A tyrosine, followed in its loop by a proline and a valine, was the most distinctive residue of the site on the target, a PilZ domain-containing protein from Desulfosarcina. Beside it lay largely hydrophobic strands bordered by charged residues. All structures and binding effects described here were model predictions, and experiments might show otherwise.

Target sequence: MGMEKCGLTLQRGALLKFVDEEKGETTEGLFIGPEDNSDFVVVPLSETMLQKQVGEILHARCMFQGDMVQFRSKILKVIDYPVPLWRISVPTDVKKYDLRDHKRIQCSVSASIEAIHKGQFVTGILRDISKSGARCIFQSTDAPESPFEMDEKVTLRCTFPGIPGEQSALCKITEILKTEDELSIGIRFAEYAWWVPPYH

Starting binder, a 73-residue minibinder: SIEELFRMVEELLSNPGLDDPRERLDSLKKAFREVIRYLRSKGLSDSERERFERYAIRLFEAIMEVHREIKAQ

Co-folded model of the target and the binder:
């Protein structure tokens, strides 16, 4: 119940990293679980964390469902016996970032981009992709302007190596660069493209 | 060695019933402290770290169980 309120359903044994920006310290704790549906139990892995006091605000990072998550929590209880542990409040100010999902995989995959409101499509090459966006390259034309507009909604279609079937993603154009030789567009997916493998 | 520690922890967790609860608690706490010491280290592979995390959870649960038994007396 406490975990459901904050939107984080951490697995027991998840590693929490606590950042003290003033001291430049990062320490670790092991998530054990909710005790009474309102508090989280953490085993601190560093002796410097044992010096923290009730009422202190913790700034934490963890991995949750493939994302790096940052949150704040307050130390409610410091217990030394039978083993050192903290009881901390339900996380607040939860922010989710997936650093691997924003790093681009380089590729050379045939793709089509369809302008949803125009009924036009253009075939090009997908040069890089992440779960959150991609870049497509097209042959430049004699026309001085791009066939695409900033913020235009488009559909990406491709068959990505190692993934069965044609993939389709709703996107928004976020960048247009035209040179003498090529047209390059940047797109952002409306929803994470979970079929894209993570960066390695 | 890591494998020696895991054998000792597994034996300790598998044989709960015959010792004085306070002696058992001491043994569990010592094992827990060693597992935590390894988790602090930087040299663990991902699979080793996962094994240590699982043992840490099992040891924690055993410690809290024995502690509750002691308090109920």
């Amino acid at each position: 119940m406490g975990m459901e309120k904050c939107g984080l359903t951490l697995q027991r044994g998840a590693l929490l990293k606590f950042v003290d920006e003033e001291k430049g310290e990062t320490t670790e704790g092991l998530f054990i679980g909710p005790e009474d549906n309102s508090d989280f139990v953490v085993v601190p892995l560093s002796e410097t964390m044992l010096q923290k006091q009730v009422g202190e605000i913790l700034h934490a990072r963890c991995m949750f469902q493939g994302d790096m998550v940052q949150f704040r929590s307050k130390i409610l209880k410091v217990i030394d016996y039978p083993v050192p542990l903290w009881r901390i409040s339900v996380p607040t100010d939860v922010k989710k970032y997936d650093l691997r999902d924003h790093k681009r995989i380089q590729c050379s995959v045939s793709a089509s981009i369809e302008a949803i409101h125009k009924g036009q499509f253009v075939t090009g090459i997908l040069r890089d992709i992440s779960k959150s966006g991609a870049r497509c390259i097209f042959q430049s034309t004699d026309a001085p302007e791009s066939p695409f507009e900033m913020d235009e909604k488009v559909t990406l279609r491709c068959t990505f190596p190692g993934i069965p079937g044609e993939q389709s993603a709703l996107c928004k154009i976020t960048e247009i660069l035209k040179t003498e030789d090529e047209l390059s567009i940047g797109i952002r997916f409306a929803e994470y493209a979970w079929w894209v493998p993570p960066y390695h | 060695s890591i494998e020696e520690l895991f054998r000792m922890v597994e034996e300790l967790l598998s044989n709960p019933g015959l010792d004085d609860p306070r002696e058992r608690l001491d043994s569990l706490k010592k094992a827990f402290r060693e597992v935590i010491r390894y988790l602090r280290s930087k040299g663990l592979s991902d699979s080793e770290r996962e094994r240590f995390e699982r043992y840490a959870i099992r040891l924690f649960e055993a410690i809290m169980e024995v502690h509750r038994e002691i308090k109920a007396q």

The binder's second helix placed Phe32 on target Val43 and Val83, and Ile36 and Arg40 on target Leu45. Its third helix set Phe60 among target Ile32, Val43, Val83 and Leu85, paired Glu61 with target Arg12, and rested His67 on target Tyr81 and Pro82. Each variant was made from, and compared with, the best design so far, termed the reference.

Binding-wise, the Phe32Thr, Arg40Phe, Arg49Lys, Glu53Met variant was predicted to be severely impaired. It could not be placed reliably on the target. Threonine offered little to cover the valines beneath Phe32, and phenylalanine could not reproduce the Arg40 hydrogen bond to the backbone of target Leu45, although neither edit was tested alone.

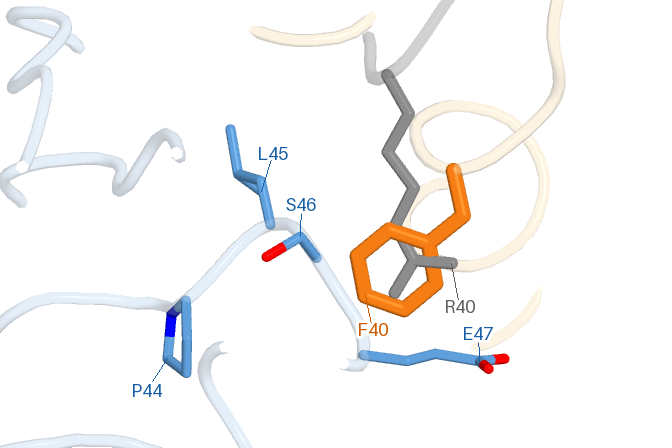
Arg40Phe near target Pro44, Leu45 and Glu47, with the old side chain gray, the new one orange and target residues blue. The close-ups each come from a single predicted structure, whose polar contacts are dashed; some don't hold up in repeat predictions, and the text doesn't count them.

Arg40Lys with Glu61Trp was a predicted gain for binding, and became the reference. Lys40 left target Leu45 for a salt bridge with target Glu28, while Trp61 gave up the pairing with target Arg12 and lay against target Ile32. Binder Phe32 and Ile36 also reached target Leu30. The new contacts apparently outweighed the lost ones.

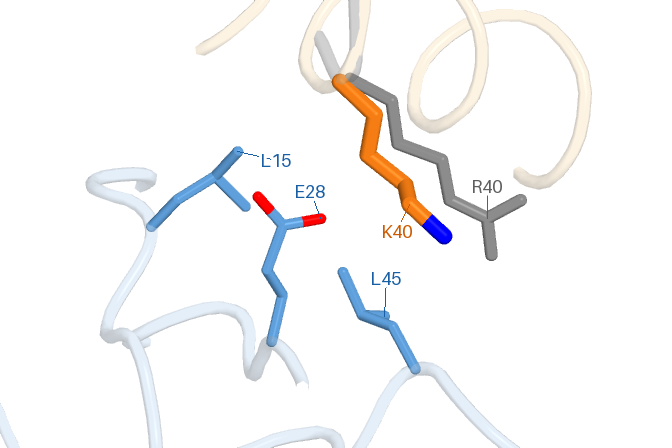
Arg40Lys beside target Leu15, Glu28 and Leu45, with the old binder overlaid on the new pose.

The modelled binding of the Leu25Glu, Phe32Lys, Lys40Ile, Ile57Lys variant fell far short of the reference. No dependable pose emerged. The edits removed the salt bridge to target Glu28 and put charges where Phe32 and Ile57 had made nonpolar contacts, the latter beside the like-charged target Arg12. Any of these could have contributed.

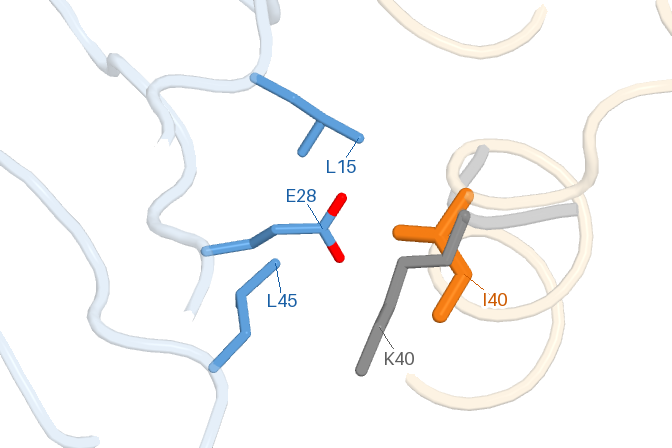
Lys40Ile overlaid on the earlier design's pose, near target Leu15, Glu28 and Leu45.

Predicted binding improved with Ser45Thr, Asp46Gly, Glu53Gln and Trp61Asp, which were all carried forward. Gln53 added a hydrogen bond to the backbone of target Gly13; its amide can donate to a carbonyl, which a charged glutamate cannot. Asp61 restored the salt bridge with target Arg12, and Lys40 swung to the backbone of target Leu45. Binder positions 45 and 46 had no stable target contact before or after.

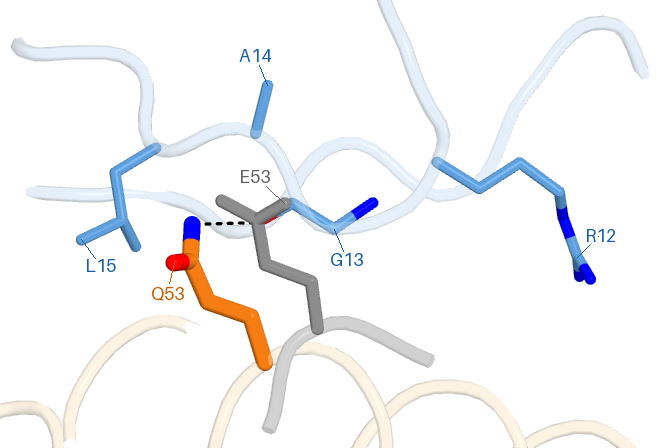
Glu53Gln beside target Arg12, Gly13, Ala14 and Leu15.

Leu25Ala, Ile57Asn, Asp61Asn and His67Ile together were a large predicted loss for binding. The pose became uncertain. Likely contributors were the polar residue replacing Ile57 against target Ile32, the neutralized partner of target Arg12, and the missing ring against target Tyr81 and Pro82.

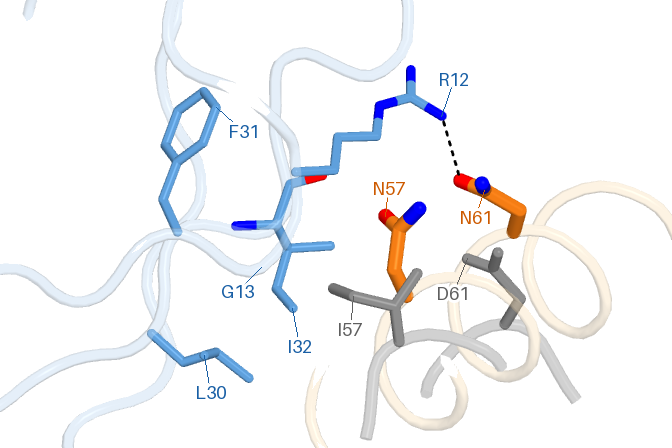
Ile57Asn and Asp61Asn near target Arg12, Gly13 and Ile32.

The Gln53Phe, Ala56Ser variant was predicted to underperform the reference by a wide margin. Phe53 lay on target Leu15 and Leu30 but lost the hydrogen bond to target Gly13, whereas Ser56, like the alanine, only grazed target Leu30. Added hydrophobic contact seemingly did not make up for the amide, though the serine may also have weakened the helix.

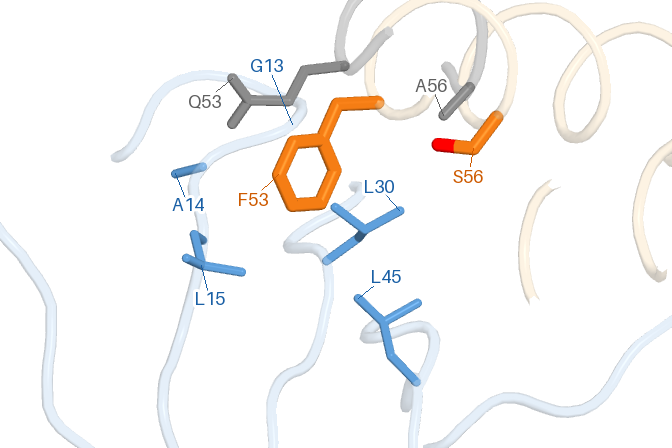
Gln53Phe and Ala56Ser near target Gly13, Leu15 and Leu30.

In modelled binding, the Phe32Ile, Ile36Asn, Gln53Tyr, Phe60Ile variant was badly impaired. It yielded no trustworthy placement. Both phenylalanines over the target's hydrophobic patch had shrunk, the contact with target Leu45 from position 36 had turned polar, and Gln53 was gone, so no single cause could be identified.

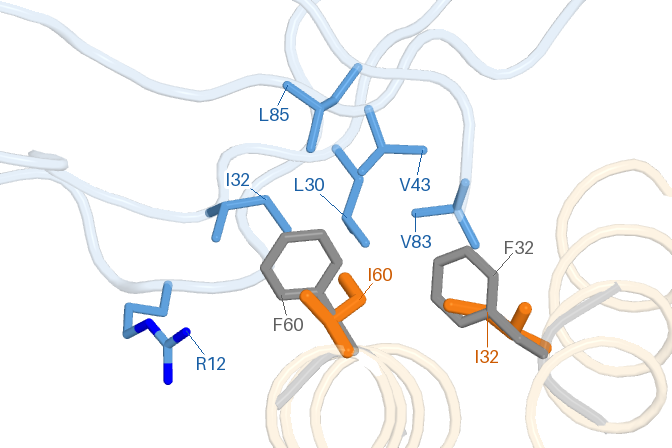
Phe60Ile and Phe32Ile overlaid on the earlier design's pose, near target Ile32, Val43, Val83 and Leu85.

Lys29Ile, Phe32Gln, Lys40Arg and Phe60Trp amounted to a heavy predicted loss. Arg40 behaved like the lysine, and Trp60 kept the phenylalanine's contacts while adding target Val41. Ile29, however, traded a hydrogen bond to the backbone of target Pro82 for nonpolar contact, and Gln32 disengaged from target Val43 and Val83. The loss at position 32 was a plausible cause, since glutamine is a poor match for valines.

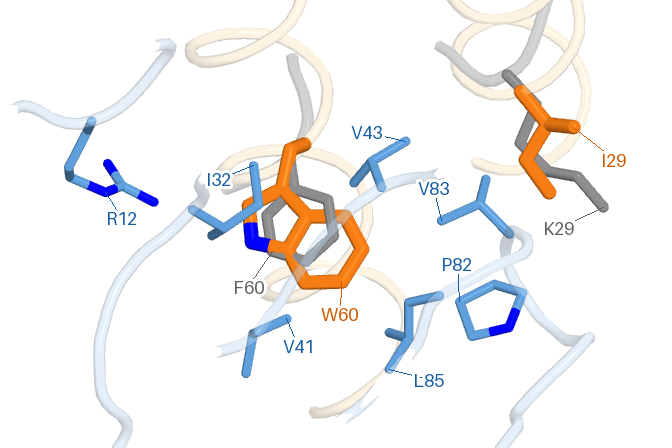
Phe60Trp and Lys29Ile near target Ile32, Val41, Val43, Pro82 and Val83.

The computed binding of the Lys40Met, Phe60Tyr variant paralleled the reference, which was retained. Met40 stayed against target Leu45 without the backbone hydrogen bond, and Tyr60 touched the same residues as the phenylalanine. This suggested that the bond was dispensable and the hydroxyl tolerated, unless their effects cancelled.

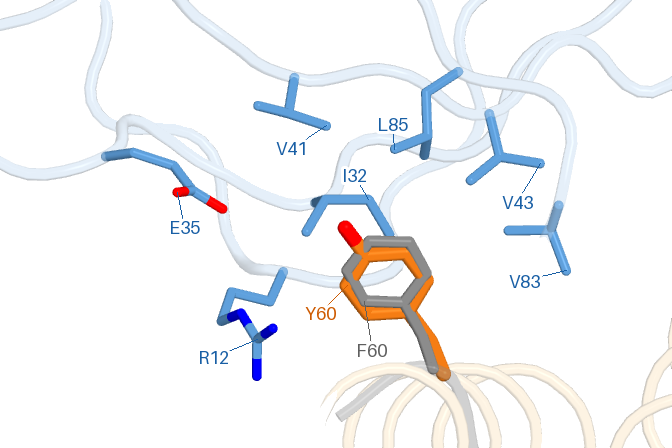
Phe60Tyr among target Ile32, Glu35, Val43, Val83 and Leu85.

Binding was predicted to be impaired in the Phe32Leu, Gln53Met, Ile63Leu, Met64Phe variant. The binder shifted: Leu32 moved from target Val43 toward target Pro82, Leu63 lost target Val83, and Phe64 left the proline for target Ile32 and Glu35. Met53 could not hydrogen-bond to target Gly13. Largely conservative hydrophobic swaps thus appeared insufficient to preserve the fit.

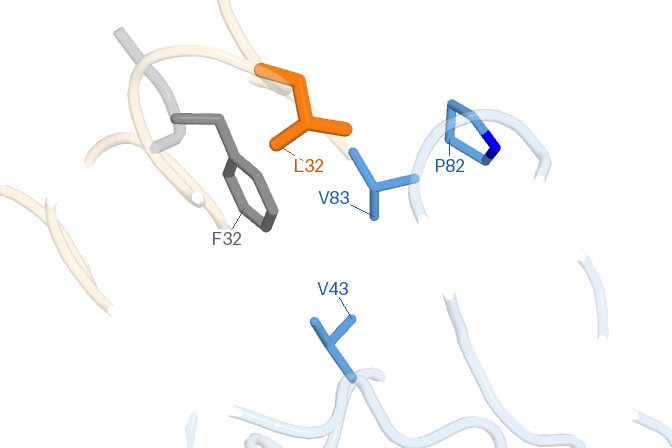
Phe32Leu beside target Val43, Pro82 and Val83.

Arg49Lys with Ile57Val was a predicted gain and gave the next reference. Lys49, like the arginine, only brushed target Leu15. The shorter Val57 remained against target Arg12 but no longer reached target Gly13 or Ile32. These contacts did not explain the improvement.

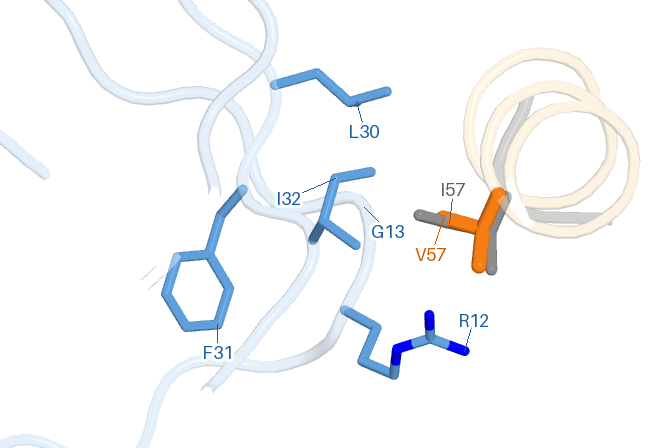
Ile57Val near target Arg12, Gly13 and Ile32.

The Lys40Leu, Phe60Leu variant underperformed the reference in predicted binding. Leu40 touched target Glu28 and Leu45 without a hydrogen bond, and Leu60 kept target Ile32 but lost target Val43, Val83 and Leu85. Because methionine had been tolerated at position 40, the underfilled space at position 60 was the likelier cause.

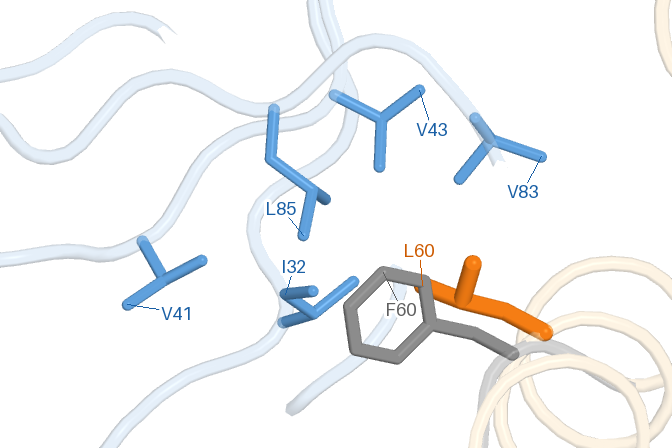
Phe60Leu near target Ile32, Val43, Val83 and Leu85.

With Glu50Tyr and Met64Lys, modelled binding was essentially unchanged, and neither edit was kept. Tyr50 reached target Met150 and Ile176, outside the main site, while Lys64 exchanged contact with target Pro82 for a salt bridge to target Glu35. The new contacts may simply have offset the lost one.

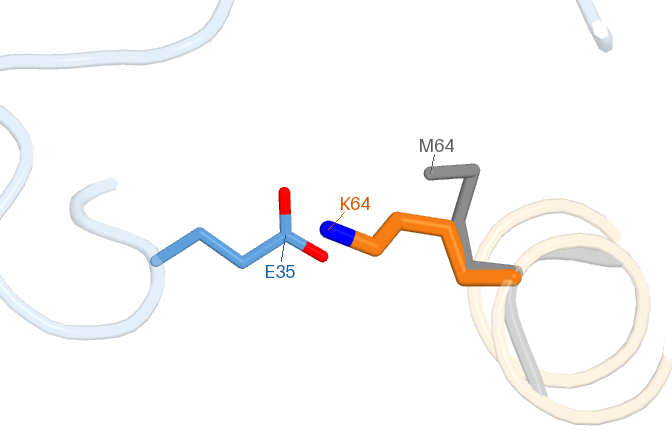
Met64Lys and target Glu35, with the old binder overlaid on the new pose.

Lys29Glu, Arg54Met, Phe60Tyr and Met64Lys formed a predicted gain and were adopted together. In a shifted pose, Glu29 hydrogen-bonded to target Tyr81, and binder Arg33 took over the bond from Lys29 to the backbone of target Pro82. Tyr60 moved toward target Val41 and hydrogen-bonded to target Glu35, which also paired with Lys64. Position 54 stayed clear of the target. Tyr60 and Lys64 had each appeared in a neutral variant, so the benefit may have depended on their combination or on the other edits.

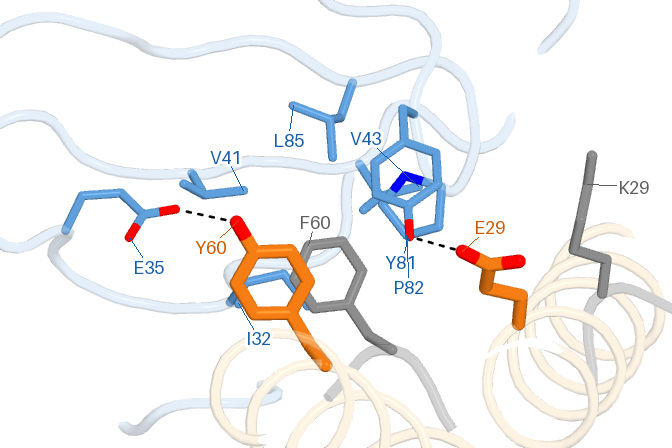
Phe60Tyr and Lys29Glu near target Ile32, Glu35, Val41, Tyr81 and Pro82.

The expected binding of the Glu29Tyr, Lys71Ala variant fell below the reference. Tyr29 lay on target Tyr81 and Pro82 without the glutamate's hydrogen bond, and the bonds from binder Arg33 and His67 to this loop also disappeared. Since position 71 made no lasting target contact, the bulky ring had probably disturbed this polar network.

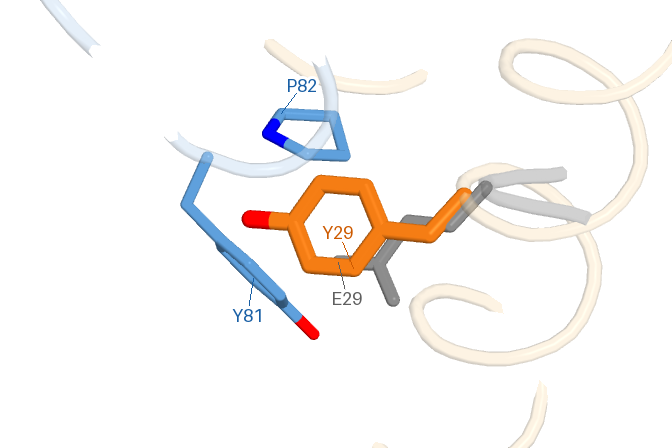
Glu29Tyr beside target Tyr81 and Pro82.

Binding-wise, the Ser14Asp, Ser47Ala variant was predicted to be about unchanged, so the reference stood. Neither position engaged the target before or after, consistent with the lack of effect.

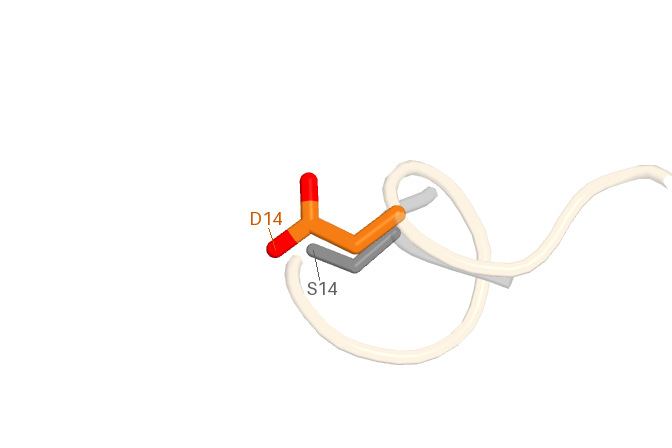
Ser14Asp, with no target residue close enough to be drawn.

Leu25Asn with Leu39Val was a large predicted loss for binding. Asn25 gained a hydrogen bond to target Tyr81, but the shorter Val39 scarcely reached target Leu45. Binder Ile36 also lost target Val43 and Val83, while binder Phe52 moved onto target Leu30 and Leu45. Removing both leucines may have rearranged the hydrophobic face at a cost the new bond could not repay.

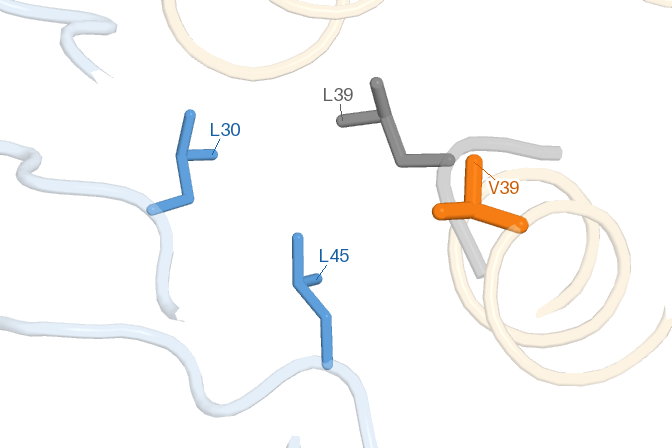
Leu39Val near target Leu30 and Leu45.

The best design overall was the reference established by Lys29Glu, Arg54Met, Phe60Tyr and Met64Lys. It also carried Arg40Lys, Ser45Thr, Asp46Gly, Arg49Lys, Glu53Gln, Ile57Val and aspartate in place of Glu61. Its interface was modelled with confidence, and its predicted binding far exceeded that of the start.

Final sequence: SIEELFRMVEELLSNPGLDDPRERLDSLEKAFREVIRYLKSKGLTGSEKERFQMYAVRLYDAIKEVHREIKAQ

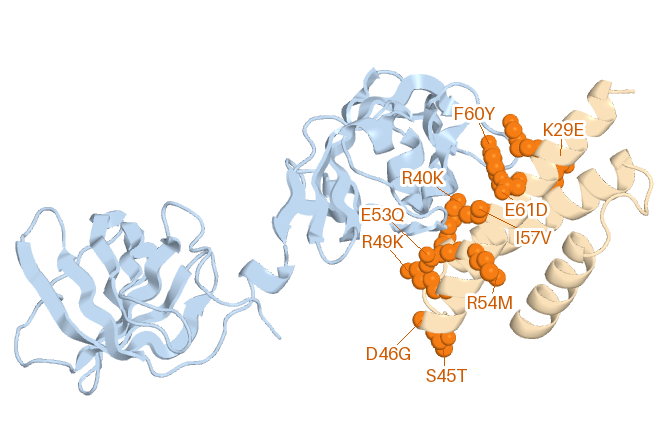
The final complex, with the target pale blue, the binder pale orange and side chains that differ from the start as orange spheres.

Overall, the predictions favored a hydrophobic center with matched polar groups around it. The center comprised binder Phe32, Ile36 and Ile63 against the target's Val43 and Tyr81–Val83 loop, Leu39 against target Leu45, and an aromatic ring at position 60 over target Ile32 and Val41. At the edges, they favored Gln53 for the backbone of target Gly13, Glu29 and His67 for target Tyr81, Arg33 for the backbone of target Pro82, and Tyr60 with Lys64 for target Glu35. Small, nonpolar Val57 suited the space by target Arg12; Asp61 paired with that arginine and Lys49 with target Glu28, although positions 61 and 40 also tolerated nonpolar residues in some variants. The predictions disfavored replacing Phe32, shrinking the side chains at 39 or 60, putting polar residues at 36 or 57, and trading the hydrogen bonds at 29 or 53 for hydrophobic bulk, each an inference from variants that carried several edits.